Q: How can a binder cover a site that mixes oily side chains, charged groups and a strand whose backbone needs hydrogen-bond partners? The target is a DeoR-family transcriptional regulator from Gammaproteobacteria, and the design is an 89-residue minibinder.

Target: MNSRQQTILQMVIDQGQVSVTDLAKATGVSEVTIRQDLNTLEKLSYLRRAHGFAVSLDSDDVETRMMSNYTLKRELAEFAASLVQPGETIFIENGSSNALLARTLGEQKKNVTIITVSSYIAHLLKDAPCEVILLGGVYQKKSESMVGPLDTPVHPAGTFQQSIYWY

Starting binder: GLTARERNFPSEEEQRRVIEEAKRQGASEEDIEVLRRAMERMKRTIDEVLPDVPNVIYFPDMDDFPGSPKIRLAFKLLFTAVFEHVRRQ

Co-folded model of the target and the binder:
């Protein structure tokens, strides 16, 4: 993530929602450039886009979202958990469906490795036998997850050397 | 050797088979489009976030992929295919 994209992400985190116009003013680049940056940041799950705006992932708390469509989320979480075997590595990024999956795996005492960006999910697993790898980034309190540039260095050989390969 | 995508996500042929089975079991065209979007998200995330993790199963946030009740069957088929694929690697 370049320094302009870091500035954009920080503004979105600080303000909750920022217009493309305001981002262009603040960074001194065109709105076309801002939209390209926002596409990159959204694709990497650092923020989401709405019509003409960038919106922080911190807009809803995880527990409230878990109750929306709960039957579907629980059914999928229980099914996915039933597929998981000891010794597997699972990336559970963020979100309410994934919080239900993580809760289910923790309740079942699954001995797996879980990679996540969610401090909420990491907390759900505090008493479970699984190993939790919490990826770094800028912490968002409402979503209880990490976003931003520290999450990126794990993969392109940044400050955290990822040497964990699960067989 | 194999890329992270090739290790951790079903082949294009396997993806087509998941889609065809979901259709056979009654998923609507709208639900199939949701499933395709989920597949594309999963492939991108594996390529961009997890390129160095050799055997990882990624679960997307289902809040991003709303659909009819039939979508849960489509995702069960997809997750089954993903687990089987990763275990074969």
């Amino acid at each position: 993530m370049n320094s302009r994209q870091q500035t954009i992400l920080q503004m979105v985190i600080d303000q909750g929602q920022v217009s493309v116009t305001d981002l262009a003013k603040a960074t001194g680049v065109s709105e076309v450039t801002i939209r390209q940056d926002l596409n990159t940041l959204e694709k990497l799950s650092y923020l989401r886009r709405a019509h003409g705006f960038a919106v922080s992932l911190d807009s809803d708390d995880v527990e409230t979202r878990m109750m929306s469509n709960y039957t579907l989320k629980r059914e999928l979480a229980e099914f996915a958990a039933s597929l998981v075997q000891p010794g597997e590595t699972i990336f559970i990024e963020n979100g309410s469906s994934n919080a239900l999956l993580a809760r289910t795996l923790g309740e079942q005492k699954k001995n797996v490795t879980i990679i996540t960006v969610s401090s909420y999910i990491a907390h759900l697993l505090k008493d479970a036998p699984c190993e939790v790898i919490l990826l770094g980034g800028v912490y968002q309190k409402k979503s209880e997850s990490m976003v931003g540039p520290l999450d990126t260095p794990v993969h392109p050989a940044g400050t955290f050397q990822q040497s964990i390969y699960w067989y | 050797g194999l890329t992270a995508r090739e290790r951790n996500f079903p082949s294009e042929e396997e993806q087509r088979r998941v889609i065809e089975e979901a259709k056979r079991q009654g998923a609507s065209e709208e639900d199939i489009e949701v499933l395709r979007r989920a597949m594309e998200r999963m492939k991108r995330t594996i390529d961009e976030v997890l390129p160095d993790v050799p055997n990882v199963i990624y679960f997307p946030d289902m809040d991003d992929f709303p659909g009819s009740p039939k979508i849960r069957l489509a995702f069960k088929l997809l997750f089954t295919a993903v687990f089987e694929h990763v275990r074969r690697q």

A: It has to bury nonpolar surface without leaving polar groups unpaired. All structures and outcomes here are inferred from computed predictions, not measured. Each trial alters the working design, the best so far.

Q: Is the interaction likely to be reinforced by Y58V?

A: Yes, it is predicted to be greatly reinforced. On the binder's first strand, tyrosine contacts target F91 and hydrogen-bonds to target E93. Valine keeps only the former contact, while binder T45 takes up E93 and binder V49 meets F91. Removing the bulky ring may let these neighbours settle closer. Y58V is carried forward.

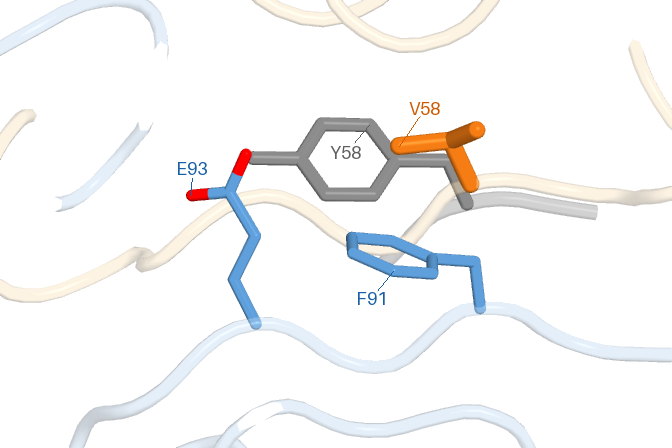
Y58V, with the old side chain gray, the new one orange, and target F91 and E93 blue. These views use one predicted model apiece and draw its polar contacts as dashes; the text counts only contacts that most of the models share.

Q: Can you tell me whether F59I+D61Q improves or worsens binding?

A: It improves predicted binding, and both substitutions stay. Strand residue I59 keeps its backbone pairing and target L101 but loses other packing, while loop residue Q61 leaves target N94. The binder shifts, bringing its I57 against target I90 and its R72 against target L76. That reseating may explain the gain, but neither substitution can be credited alone.

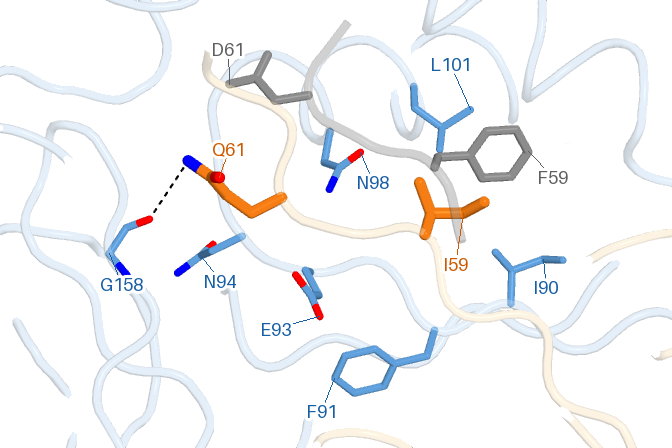
F59I+D61Q near target I90, F91, E93, N94 and L101.

Q: Could K76N+F79S weaken the interaction?

A: Yes, it is expected to weaken it severely. The binder's fourth helix loses a salt bridge from K76 to target E75, and its phenylalanine no longer covers target F79 and A80. The pose also moves. Short polar side chains probably replace neither the charge nor the oily surface, though their separate costs are unknown. Both are rejected.

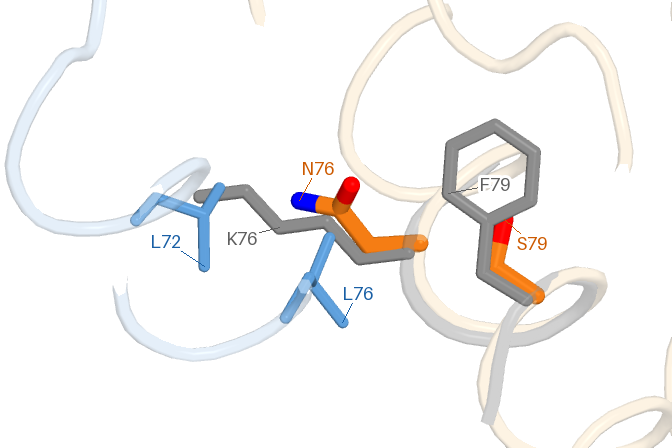
K76N+F79S near target L72 and L76, with the old binder laid onto the new pose.

Q: Should P66L+F79M be considered a downgrade from the working design?

A: No, it is a predicted upgrade. In a binder loop, proline has no lasting target contact, whereas leucine reaches target L72, K73 and L76. Methionine only grazes target F79 and L83. The new hydrophobic packing plausibly outweighs the lost ring, and the pair joins the working design.

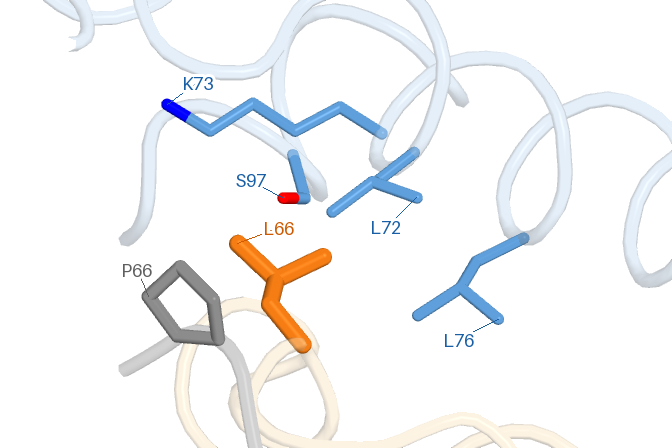
P66L near target L72, K73 and L76, with the old binder laid onto the new pose.

Q: Tell me whether V53I+V58M gains or loses affinity.

A: Neither; predicted affinity is about unchanged. Loop residue I53 keeps target I115 but loses V154, while binder M58 adds contact with target E93. Flexible methionine may fit where tyrosine's rigid ring is awkward. The working design keeps both valines.

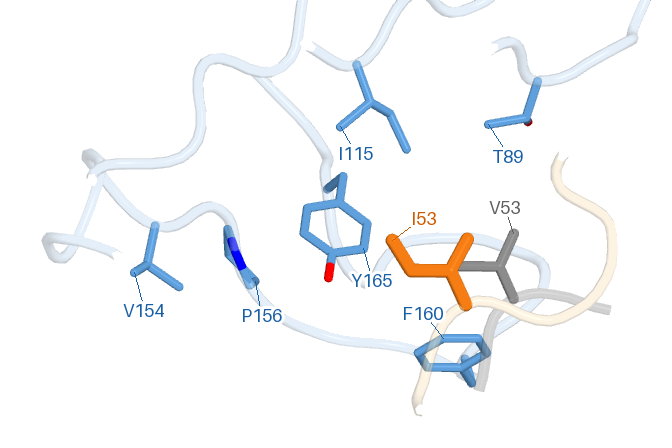
V53I near target T89, I115, V154 and P156.

Q: Is R41K likely to reinforce the interaction?

A: No, the modelled interaction is left much as is. Either side chain reaches from the binder's third helix to form a salt bridge with target E93, so the two positive groups seem interchangeable. R41 stays.

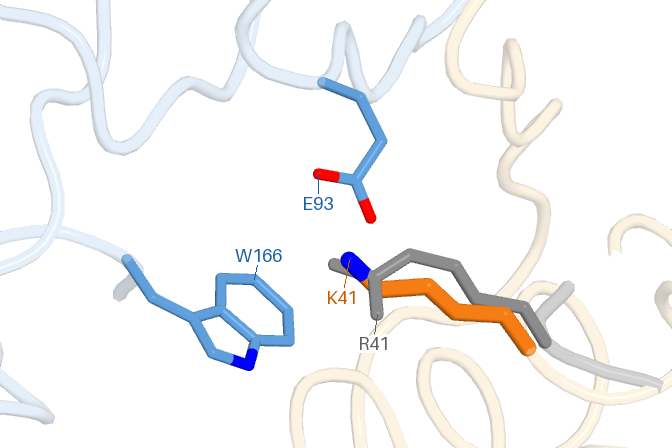
R41K near target E93 and W166.

Q: Does N55E improve or worsen binding?

A: Neither; the prediction looks neutral. This loop position only brushes target T89 with either residue, so the added charge presumably has little to act on. N55 is retained.

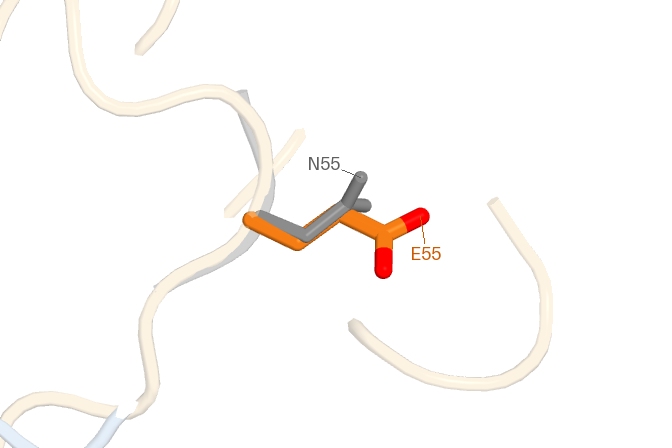
N55E, with no target residue close enough to be drawn.

Q: Could V56R+D63V weaken the interaction?

A: Yes, weaker binding is predicted, and neither is kept. Binder V56 rests against target T89 and F91, while arginine hardly reaches T89. Binder D63 hydrogen-bonds to the backbones and side chains of target S96 and S97, which valine's hydrocarbon cannot do. Either loop substitution could account for the loss.

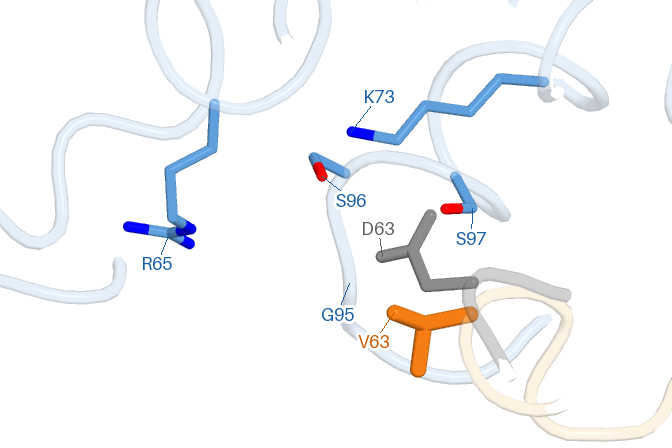
D63V near target R65, K73, S96 and S97.

Q: Would V49M+D52I count as a downgrade?

A: No, essentially a lateral move in the prediction. Methionine on the third helix fits against target F91, I115 and L135, but binder L50 loses the first two. Loop residue I52 finds no steady partner. One hydrophobic side chain seems simply to displace another, and the working design stands.

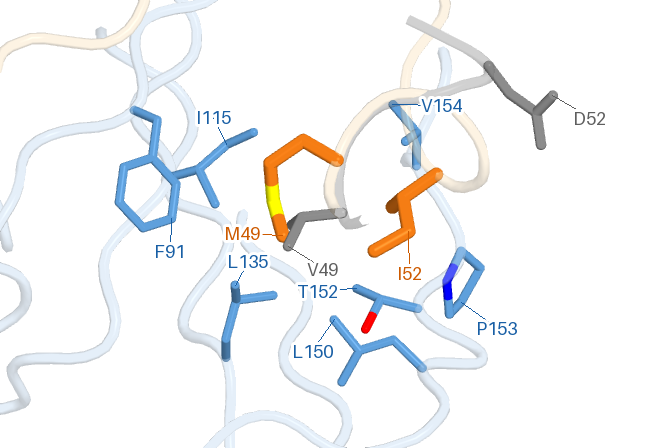
V49M+D52I near target F91, I115, L135, P153 and V154.

Q: Does I57P+Q61D gain or lose affinity?

A: Neither; computed affinity stays about level. Proline lacks a backbone NH, and the binder strand loses its hydrogen bond to target T89 while keeping that to F91. Binder D61 skims the target loop around E93. Gains elsewhere, including a hydrogen bond from binder T45 to target E93, may compensate. Neither substitution is adopted.

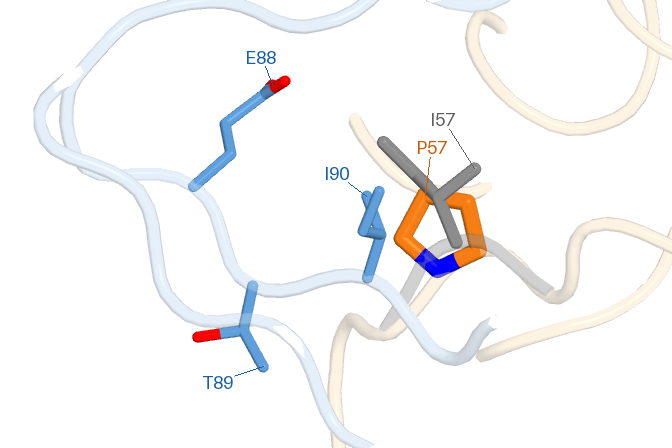
I57P beside target E88, T89 and I90.

Q: Is the interaction likely to be reinforced by A38S+I57A?

A: No, it is expected to stay as is. Helix position 38 has no sustained target contact either way. Binder A57 gives up packing with target E88 and I90 but preserves backbone bonds to T89 and F91, suggesting that this side chain matters little. The pair is set aside.

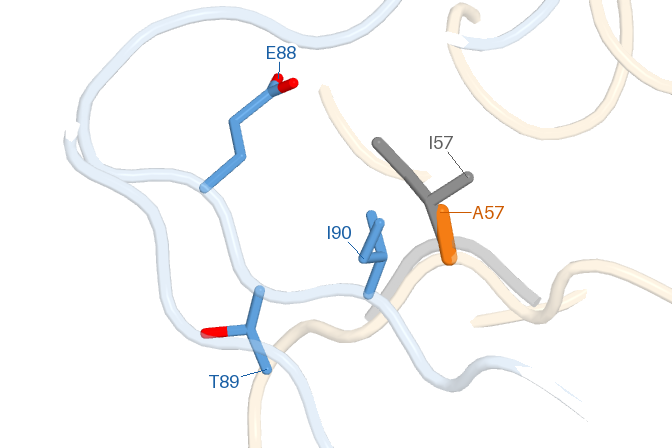
I57A beside target E88, T89 and I90.

Q: Can you tell me whether M62S+T80N improves or worsens binding?

A: Neither; it is predicted to be neutral. Serine in the binder loop loses methionine's packing with target L76, A77 and L101 but hydrogen-bonds to N98. Binder N80, on the fourth helix, meets target F79, and binder Q61 gains hydrogen bonds to target N94. These may offset the loss. The working design is unchanged.

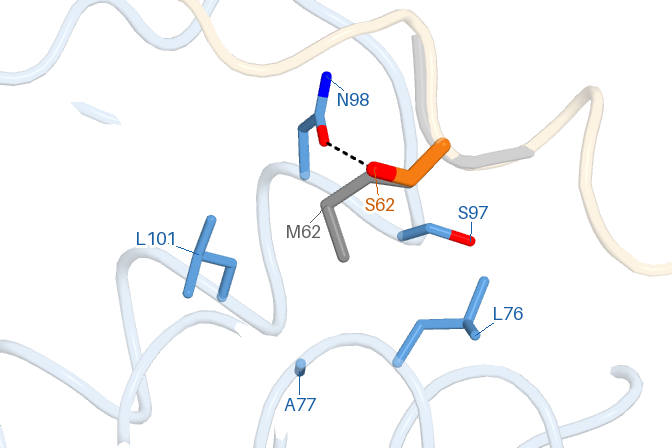
M62S near target L76, A77, S97, N98 and L101.

Q: Could I57R+I59F weaken the interaction?

A: Unlikely; predicted binding stays similar. The strand keeps its backbone pairing, arginine adds a salt bridge to target E88, and phenylalanine reaches target A80. However, binder M62, K76 and F83 each lose some packing, perhaps cancelling the benefit. Both isoleucines stay.

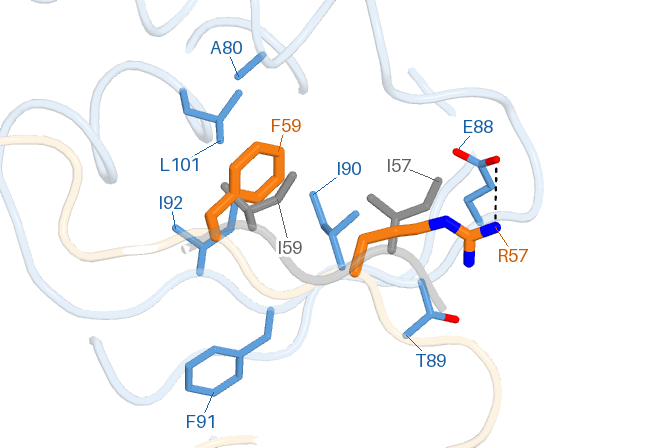
I57R+I59F near target A80, E88, I90 and L101.

Q: Should D52E be considered a downgrade?

A: No, a predicted sideways step. Both acids sit in a loop only just touching target P153 and V154, so extra length apparently offers nothing. D52 remains.

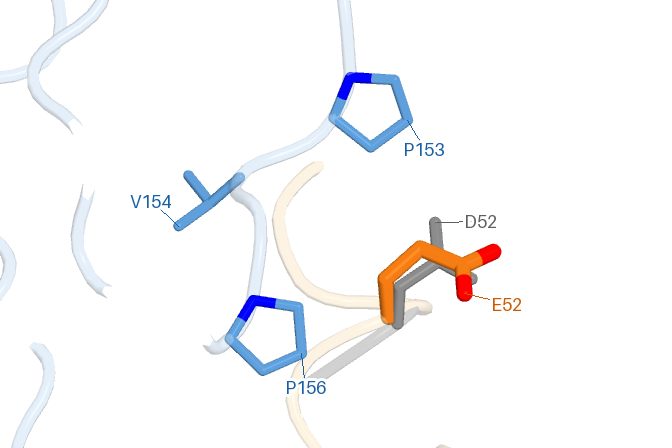
D52E near target P153, V154 and P156, with the old binder laid onto the new pose.

Q: Tell me whether Q61D+L66S gains or loses affinity.

A: It loses a great deal of predicted affinity and is rejected. Serine scarcely reaches target L72, K73 and L76, which leucine covers, and aspartate loosens contact with target E93. Since Q61D is tolerated alongside I57P, losing leucine is the likelier cause, although no trial isolates it.

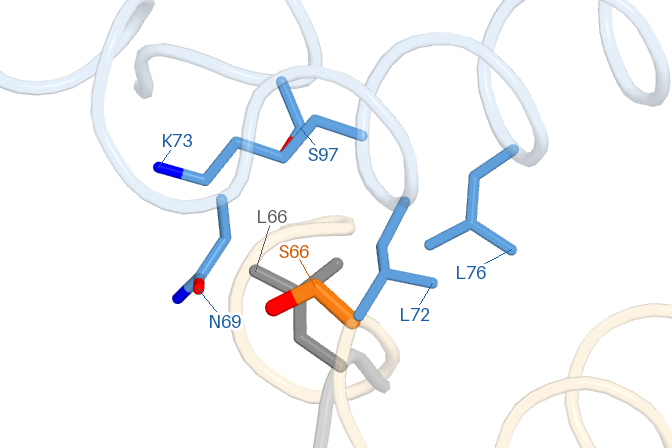
L66S near target L72, K73 and L76.

Q: Which design ranks best overall?

A: The one carrying Y58V+F59I+D61Q+P66L+F79M. It is predicted to bind far better than the start, with a confidently modelled interface.

Its sequence: GLTARERNFPSEEEQRRVIEEAKRQGASEEDIEVLRRAMERMKRTIDEVLPDVPNVIVIPQMDDFLGSPKIRLAFKLLMTAVFEHVRRQ

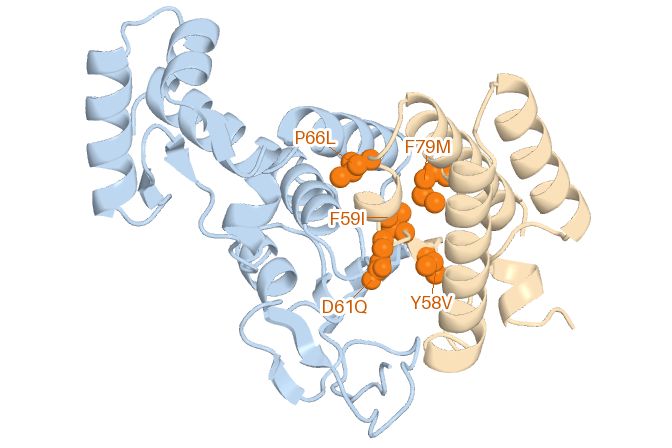
The final complex, with the target pale blue, the binder pale orange and side chains that differ from the start as orange spheres.

Q: What does this target want from a binder?

A: The predictions favor a binder strand at 57–59 paired with the backbone of target T89 and F91. The clearest preference is at binder 58: valine, or apparently methionine, rather than tyrosine. Binder 57 accepts varied side chains, and either arginine or lysine at 41 pairs with target E93.

On the less direct evidence of paired substitutions, they favor binder L66 against the target helix bearing L72 and L76, binder V56 against target F91, and a hydrogen-bond acceptor such as binder D63 facing target S96 and S97. The binder's fourth helix fares best with a positive residue at 76, opposite target E75, and a hydrophobic one at 79.

The predictions argue against small polar residues at binder 66 or at 76 and 79 together, and against combining arginine at 56 with a nonpolar residue at 63.